Researcher: The surface this antibody Fv covers on ribosomal silencing factor RsfS spans strands, loops and a helical stretch, mixing aromatic and aliphatic side chains with acidic ones.

The target is: MKGKNDLELEKEVSSIVNIIEDKKGQDIKVYDMRGRSPFFDYSILCTGSSSRNIEAIASDIKKSLTNIRNVEGLEECNWVLIDGGDIIVSVFSKDAREYYQLDAFYSGVNGNQTEEEID

The starting design is: VH: QITLKESGPTLVKPTQTLTLTCSFSGFSLDTDEVAVGWIRQPPGKALEWLALIYSFDYTVHTTSLKTRLTISKDTSKNQVVLTMTNMDPVDTATYYCARSNLLPAYLPRAFDIWGQGTTVTVSS VL: ELVLTQPPSVSAAPGQKVTISCSGSSSKIALHLVSWYQQLPGTAPKLLIYDNKKRPSGIPDRFSGSKSGTSATLGITGLQTGDEADYYCGTSGGYNGVGVFGGGTELTVL

The two are predicted to dock like this:
Amino acid sequence: MKGKNDLELEKEVSSIVNIIEDKKGQDIKVYDMRGRSPFFDYSILCTGSSSRNIEAIASDIKKSLTNIRNVEGLEECNWVLIDGGDIIVSVFSKDAREYYQLDAFYSGVNGNQTEEEID
Amino acid sequence: QITLKESGPTLVKPTQTLTLTCSFSGFSLDTDEVAVGWIRQPPGKALEWLALIYSFDYTVHTTSLKTRLTISKDTSKNQVVLTMTNMDPVDTATYYCARSNLLPAYLPRAFDIWGQGTTVTVSS
Amino acid sequence: ELVLTQPPSVSAAPGQKVTISCSGSSSKIALHLVSWYQQLPGTAPKLLIYDNKKRPSGIPDRFSGSKSGTSATLGITGLQTGDEADYYCGTSGGYNGVGVFGGGTELTVL
């Protein structure tokens, strides 16, 4: 856990969700990873409708985050990954989001599932 | 310096269980954003991806072998263990362990450091 | 279920350029991060290219990678006899993290 309390983190997450909504981002999912990940507290996923929309969403999120460690623009994959330390934000195209299946991965990382145990 | 080394039996009979150990140094499966995987290569054939274990205990197995494979770690010993049940002569191969760095979204990248491999023969 | 297809062999003379292709069975390979490995005879594979086109430290710039459409390409310029090896493309998967390797390409330097 990095040094923010839960209330501060939840306010920052809500601010990011509002930015995504204002830019017409779709399928917003917030994954609480506290106690499940040693590296970050929240992962936020959303879908942009075009490359320009993805860039617009990502640009505004970068302005809002106070501690950006890295931004990965995977041009061939239509995915912008913004590493804010405690909060990770992924802005996908629809095709990239369906392919990488991070929604299912974050749901499964609860530590109690393997593929062999899910039948 | 980062190293990985495979160890285990070189000869196994059909139906037996194979247990291989990957001993590594220069990184930590507790604190680093990494994963360790197993890859095999039958003589004269292509590389085959088998399994991966993340620093946060998530595991993935190739679909065709998932009922036969178990991958685990002992971070106090810097070891990863692969267990494969019901061995068959077609499982004769060189087995490698390798490290993968993770993207911040926990997606594995390429295998950047490999062990030298251990050859396992499955024969009566 | 992604399958990566490589030509079984390629050859060229010392000093020349060669390319090795890696074709995906799925139109979605454009979303994959492709890596390339060199395997010298009797040795473990060695990473040459990751994330489609990036070189690890210590890999000379005569090795290059690119990806376009449903295909990835490893380029090797200034061929040397020491480049005779098997070359593999590979990906890491999505949700499952399941990776795949191509069938491999044997490079002969004549």

How should I read the results?

Modeller: The structures and the changes in binding all come from a computer model judging predicted interfaces, and none is measured. Numbering runs sequentially along each chain, not by an antibody scheme. Each variant is compared with the template, the best design so far.

Researcher: What happens with heavy-chain Y106F and light-chain K28N?

Modeller: The pair is predicted to be neutral. Without its hydroxyl, heavy-chain residue 106 loses a hydrogen bond to target S37, but the ring still lies against target F39, F40 and F105. Light-chain K28 only grazes target D95 and Y99, and asparagine grazes just the latter. The ring probably matters more than the hydroxyl. The starting design remains the template.

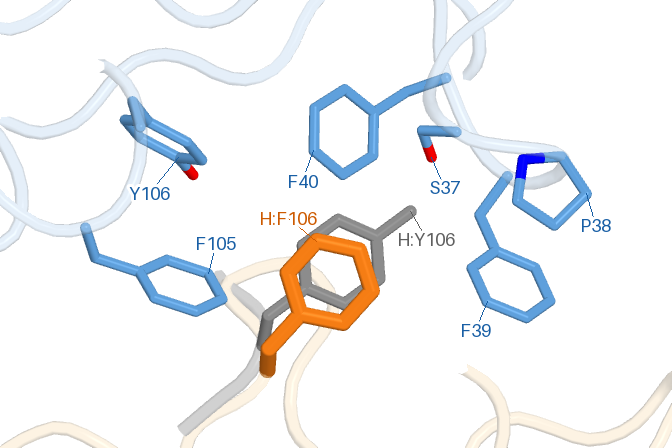
Heavy-chain Y106F, with the old side chain in gray, the new one in orange, and target residues including S37, F39, F40 and F105 in blue. Here and below, any dashes link polar atoms that lie close in one sampled model; some don't hold up in repeat predictions, and the text doesn't count them.

Researcher: And light-chain H32M?

Modeller: Predicted affinity rises sharply. Histidine both hydrogen-bonds to target Y99 and rests against it, while methionine keeps only the packing. A flexible, nonpolar side chain may fit that ring better and avoid the cost of stripping water from a polar group. This variant becomes the template.

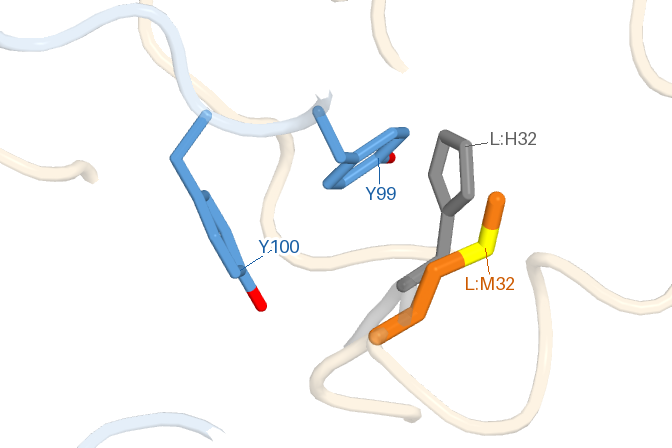
Light-chain H32M beside target Y99 and Y100.

Researcher: What about heavy-chain T31F with heavy-chain L107F?

Modeller: Predicted binding is about the same. Heavy-chain residue 31 only brushes target F39 either way, and phenylalanine at 107 meets target W79 and Y100 as leucine does. Heavy-chain L103 gains contact with target W79, but the larger rings find no new partners themselves. Neither swap is kept.

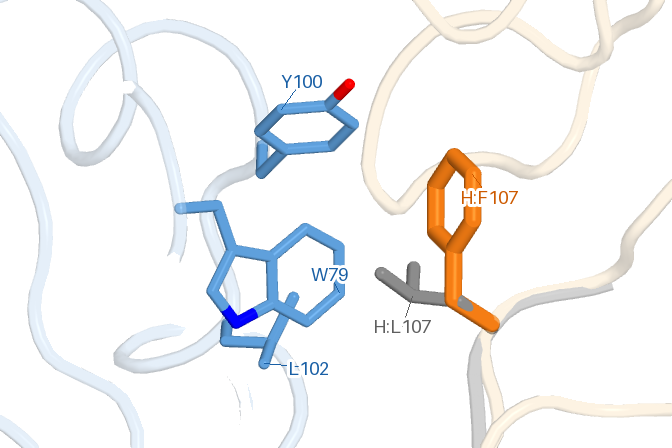
Heavy-chain L107F with target W79, Y100 and L102.

Researcher: How does heavy-chain T31Y fare alone?

Modeller: It is predicted to be neutral. Tyrosine, like threonine, hardly reaches target F39, so this CDR-H1 position seems too peripheral to bury a ring. Elsewhere, heavy-chain L103 picks up target L74. The template stays.

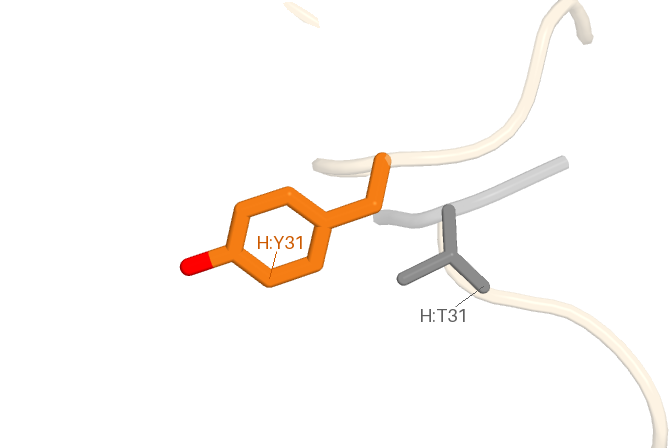
Heavy-chain T31Y, with no target residue near enough to draw.

Researcher: What do heavy-chain P104M and light-chain M32F do together?

Modeller: That variant is predicted to bind more weakly. In CDR-H3, methionine keeps proline's contacts with target L81 and D83 and adds target I88, while the light-chain phenylalanine still sits against target Y99. Heavy-chain F56 gains target P38, but packing is lost between heavy-chain Y106 and target S37, light-chain L31 and target D95, and light-chain Y95 and target F105. Proline may brace its loop, or phenylalanine may be too rigid for its site. The effects cannot be separated, and both swaps are dropped.

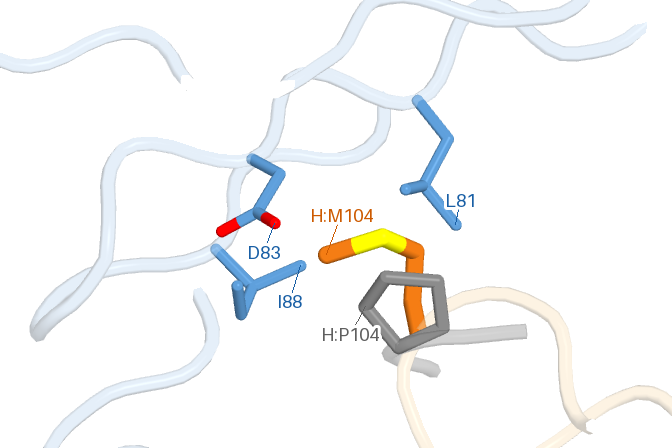
Heavy-chain P104M with target L81, D83 and I88.

Researcher: And heavy-chain L103V?

Modeller: The swap is predicted to be harmless, with no gain. Leucine skims target E72 and L81, whereas the shorter, branched valine settles against L81. Either aliphatic side chain appears acceptable here, and the template keeps leucine.

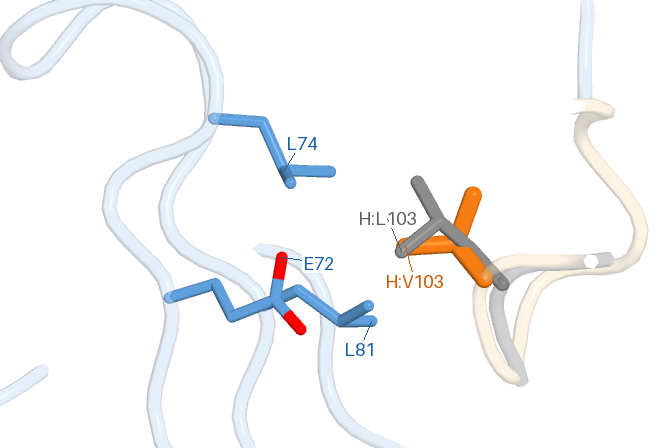
Heavy-chain L103V near target E72, L74 and L81.

Researcher: What about heavy-chain D32I with heavy-chain P104I?

Modeller: Predicted affinity falls. Isoleucine at 32 turns a glancing touch on target F39 into packing. Isoleucine at 104 keeps target L81 and trades target D83 for F40 and I88. Meanwhile, heavy-chain Y106 stops packing against target S37 and F39 and meets the target's own Y106. The added bulk may displace that ring. Both variants that remove the proline fare worse, which suggests it matters, though neither isolates it. The template is unchanged.

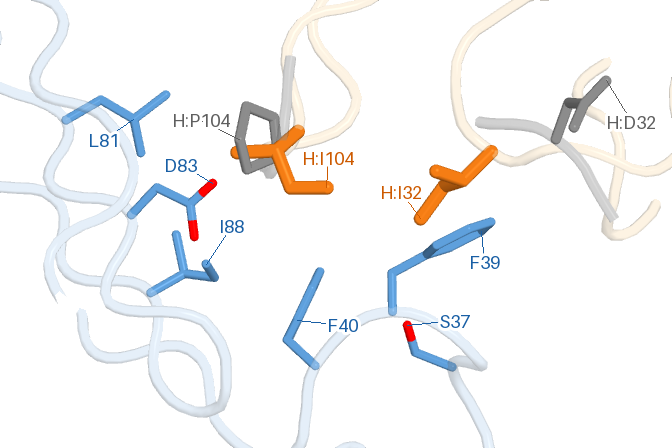
Heavy-chain P104I and D32I with target S37, F39, F40, L81, D83 and I88.

Researcher: How about heavy-chain L107N and light-chain G97Y?

Modeller: Together they are predicted to be beneficial. Heavy-chain N107 keeps leucine's contact with target W79 but gives up target Y100. In CDR-L3, where glycine has no steady contact, tyrosine lies against target Y99 and Y100. The pose shifts, and light-chain A30 gains a backbone hydrogen bond to target N78, while heavy-chain P104 and Y106 lose packing with target L81 and S37, respectively. The new ring plausibly takes over covering target Y100, but the credit belongs to the pair. Both swaps enter the template.

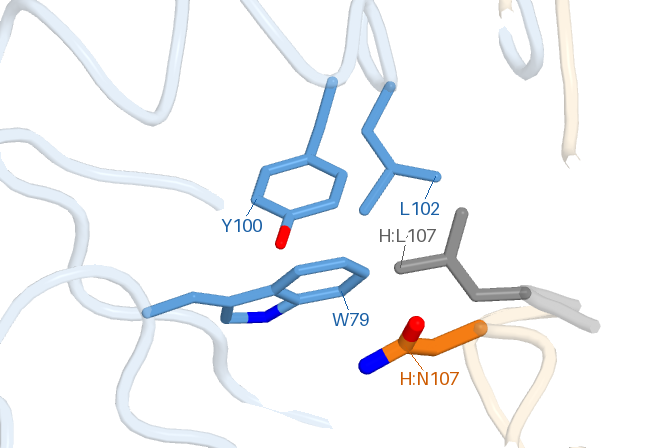
Heavy-chain L107N with target W79, Y100 and L102.

Researcher: What comes of heavy-chain T31W with light-chain N96Y?

Modeller: The variant is less likely to bind, by the model. Tryptophan, like threonine, only grazes target F39. Light-chain N96 hydrogen-bonds to target Q101, and tyrosine exchanges that bond for packing against target Q101, A104, F105 and I118. Light-chain Y95 loses target A104, and heavy-chain P104 replaces heavy-chain L103 against target L81. Since other rings at heavy-chain 31 seem tolerated, the light-chain swap is the likelier cause, perhaps through the lost bond or crowding. Neither is carried forward.

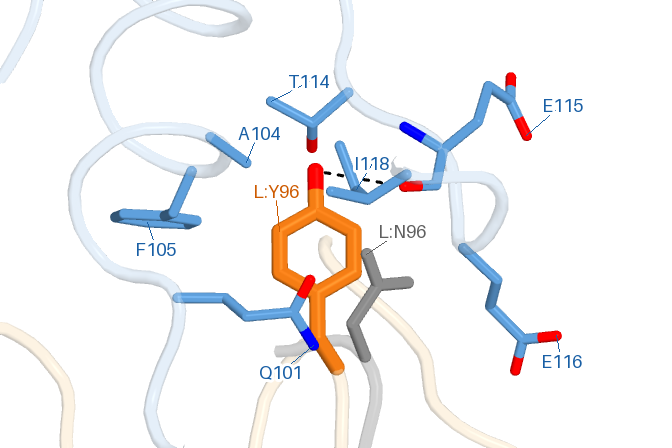
Light-chain N96Y with target residues including Q101, A104, F105 and I118.

Researcher: And heavy-chain R109H?

Modeller: It is predicted to be strongly deleterious. This CDR-H3 arginine forms a salt bridge with target E72 in the starting design but only just reaches it in the template, and histidine has no stable target contact. Light-chain Y95 trades target Q101 and A104 for L102, and light-chain Y97 loses target Y100. So faint a direct contact hardly explains the drop. Arginine may offer longer-range attraction or support the neighbouring loops, and it stays.

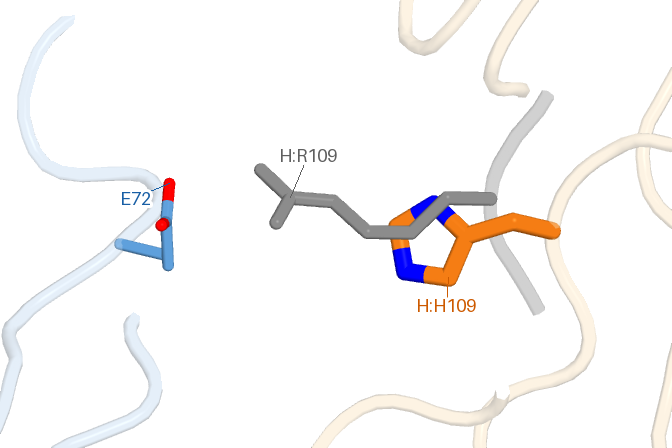
Heavy-chain R109H and target E72.

Researcher: What does light-chain L31R do?

Modeller: Predicted affinity falls steeply. Arginine retains leucine's packing with target D95, A96 and Y99 and its backbone hydrogen bond to target Y100, so the local contacts do not explain it. The pose moves, however. Heavy-chain L103 goes from target L81 to F39, heavy-chain P104 goes from target I88 to L81, heavy-chain Y106 loses target F39, and heavy-chain A105 gains a backbone hydrogen bond to target Y106. Accommodating a long, charged side chain may strain the overall fit. The template keeps leucine.

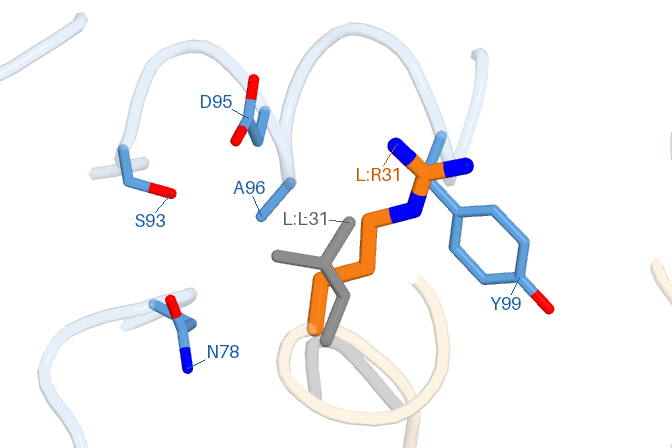
Light-chain L31R among target N78, S93, D95, A96 and Y99.

Researcher: And light-chain M32H, in the present template?

Modeller: This variant is predicted to bind far more weakly. Histidine restores the hydrogen bond to target Y99 and still packs there. The result mirrors the earlier swap in the opposite direction, suggesting that the bond does not repay the burial of a polar ring. Methionine stays.

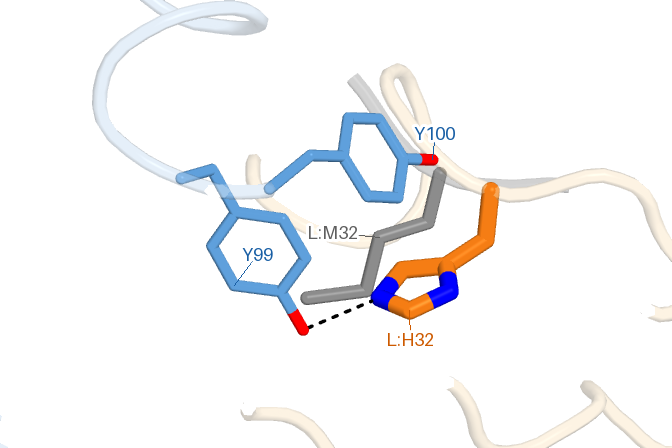
Light-chain M32H beside target Y99 and Y100.

Researcher: What about heavy-chain E33R?

Modeller: That swap is predicted to be helpful. Both side chains rest against target F39 from CDR-H1. Elsewhere, heavy-chain Y54, F56 and L103 gain packing with target F105, V109 and W79, respectively, while heavy-chain P104 loses target I88 and light-chain Y95 loses target Q101. Arginine forms no new salt bridge, but its flat, positive end group may suit an aromatic neighbour on an acidic target better than a carboxylate does. It joins the template.

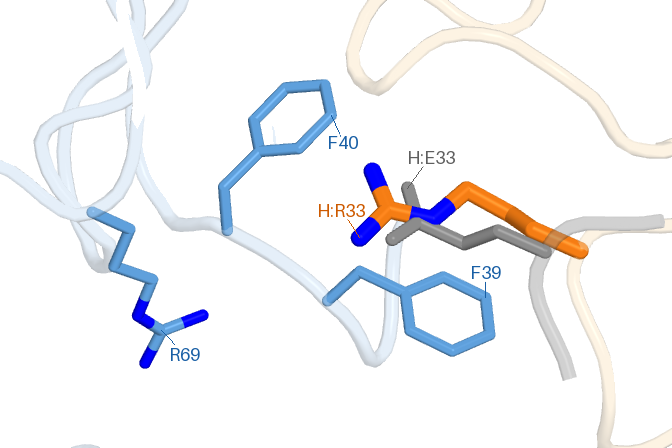
Heavy-chain E33R with target F39, F40 and R69.

Researcher: How does light-chain M32E fare?

Modeller: It is predicted to be very harmful. Glutamate keeps the packing with target Y99 and adds a hydrogen bond, and light-chain K28 also comes to rest against that tyrosine. As with histidine, the likely cost is taking a polar group out of water, here a charged one. The template is unchanged.

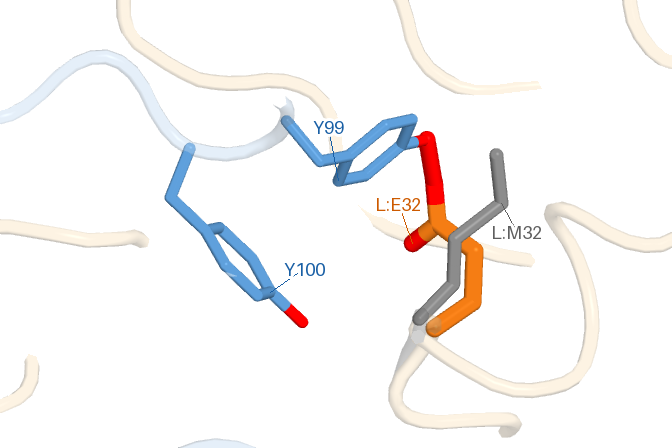
Light-chain M32E beside target Y99 and Y100.

Researcher: Which design comes out best overall?

Modeller: The one carrying heavy-chain E33R and L107N with light-chain H32M and G97Y. It is predicted to bind far more tightly than the start, and its interface is modelled with confidence.

Its sequence is: VH: QITLKESGPTLVKPTQTLTLTCSFSGFSLDTDRVAVGWIRQPPGKALEWLALIYSFDYTVHTTSLKTRLTISKDTSKNQVVLTMTNMDPVDTATYYCARSNLLPAYNPRAFDIWGQGTTVTVSS VL: ELVLTQPPSVSAAPGQKVTISCSGSSSKIALMLVSWYQQLPGTAPKLLIYDNKKRPSGIPDRFSGSKSGTSATLGITGLQTGDEADYYCGTSGGYNYVGVFGGGTELTVL

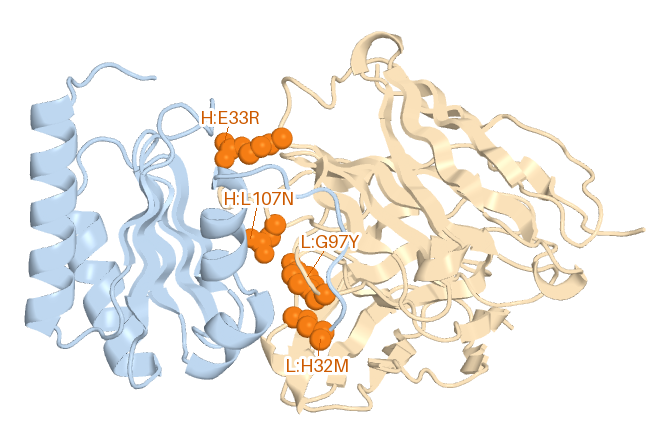
The whole final complex, with the target in pale blue, the binder in pale orange, and side chains that differ from the start as orange spheres.

Researcher: What does this target want from a binder?

Modeller: The predictions favor nonpolar cover around target Y99 and Y100, with leucine at light-chain 31, methionine at light-chain 32, and tyrosine at light-chain 97, the last paired with heavy-chain N107. In the heavy chain, they favor a ring at 106 against target F39, F40 and F105, an aliphatic residue at 103 and probably proline at 104 over the target's strands, and arginine at 33 and 109. Heavy-chain Y54, F56 and Y58 and light-chain Y95 surround target F105, though no swap tests them, and light-chain N96 seems worth keeping for its bond to target Q101.

The predictions disfavor histidine or glutamate at light-chain 32, arginine at light-chain 31 and histidine at heavy-chain 109, and they show no benefit from rings at heavy-chain 31. On this surface, an extra hydrogen bond or a wider set of contacts does not by itself raise predicted affinity.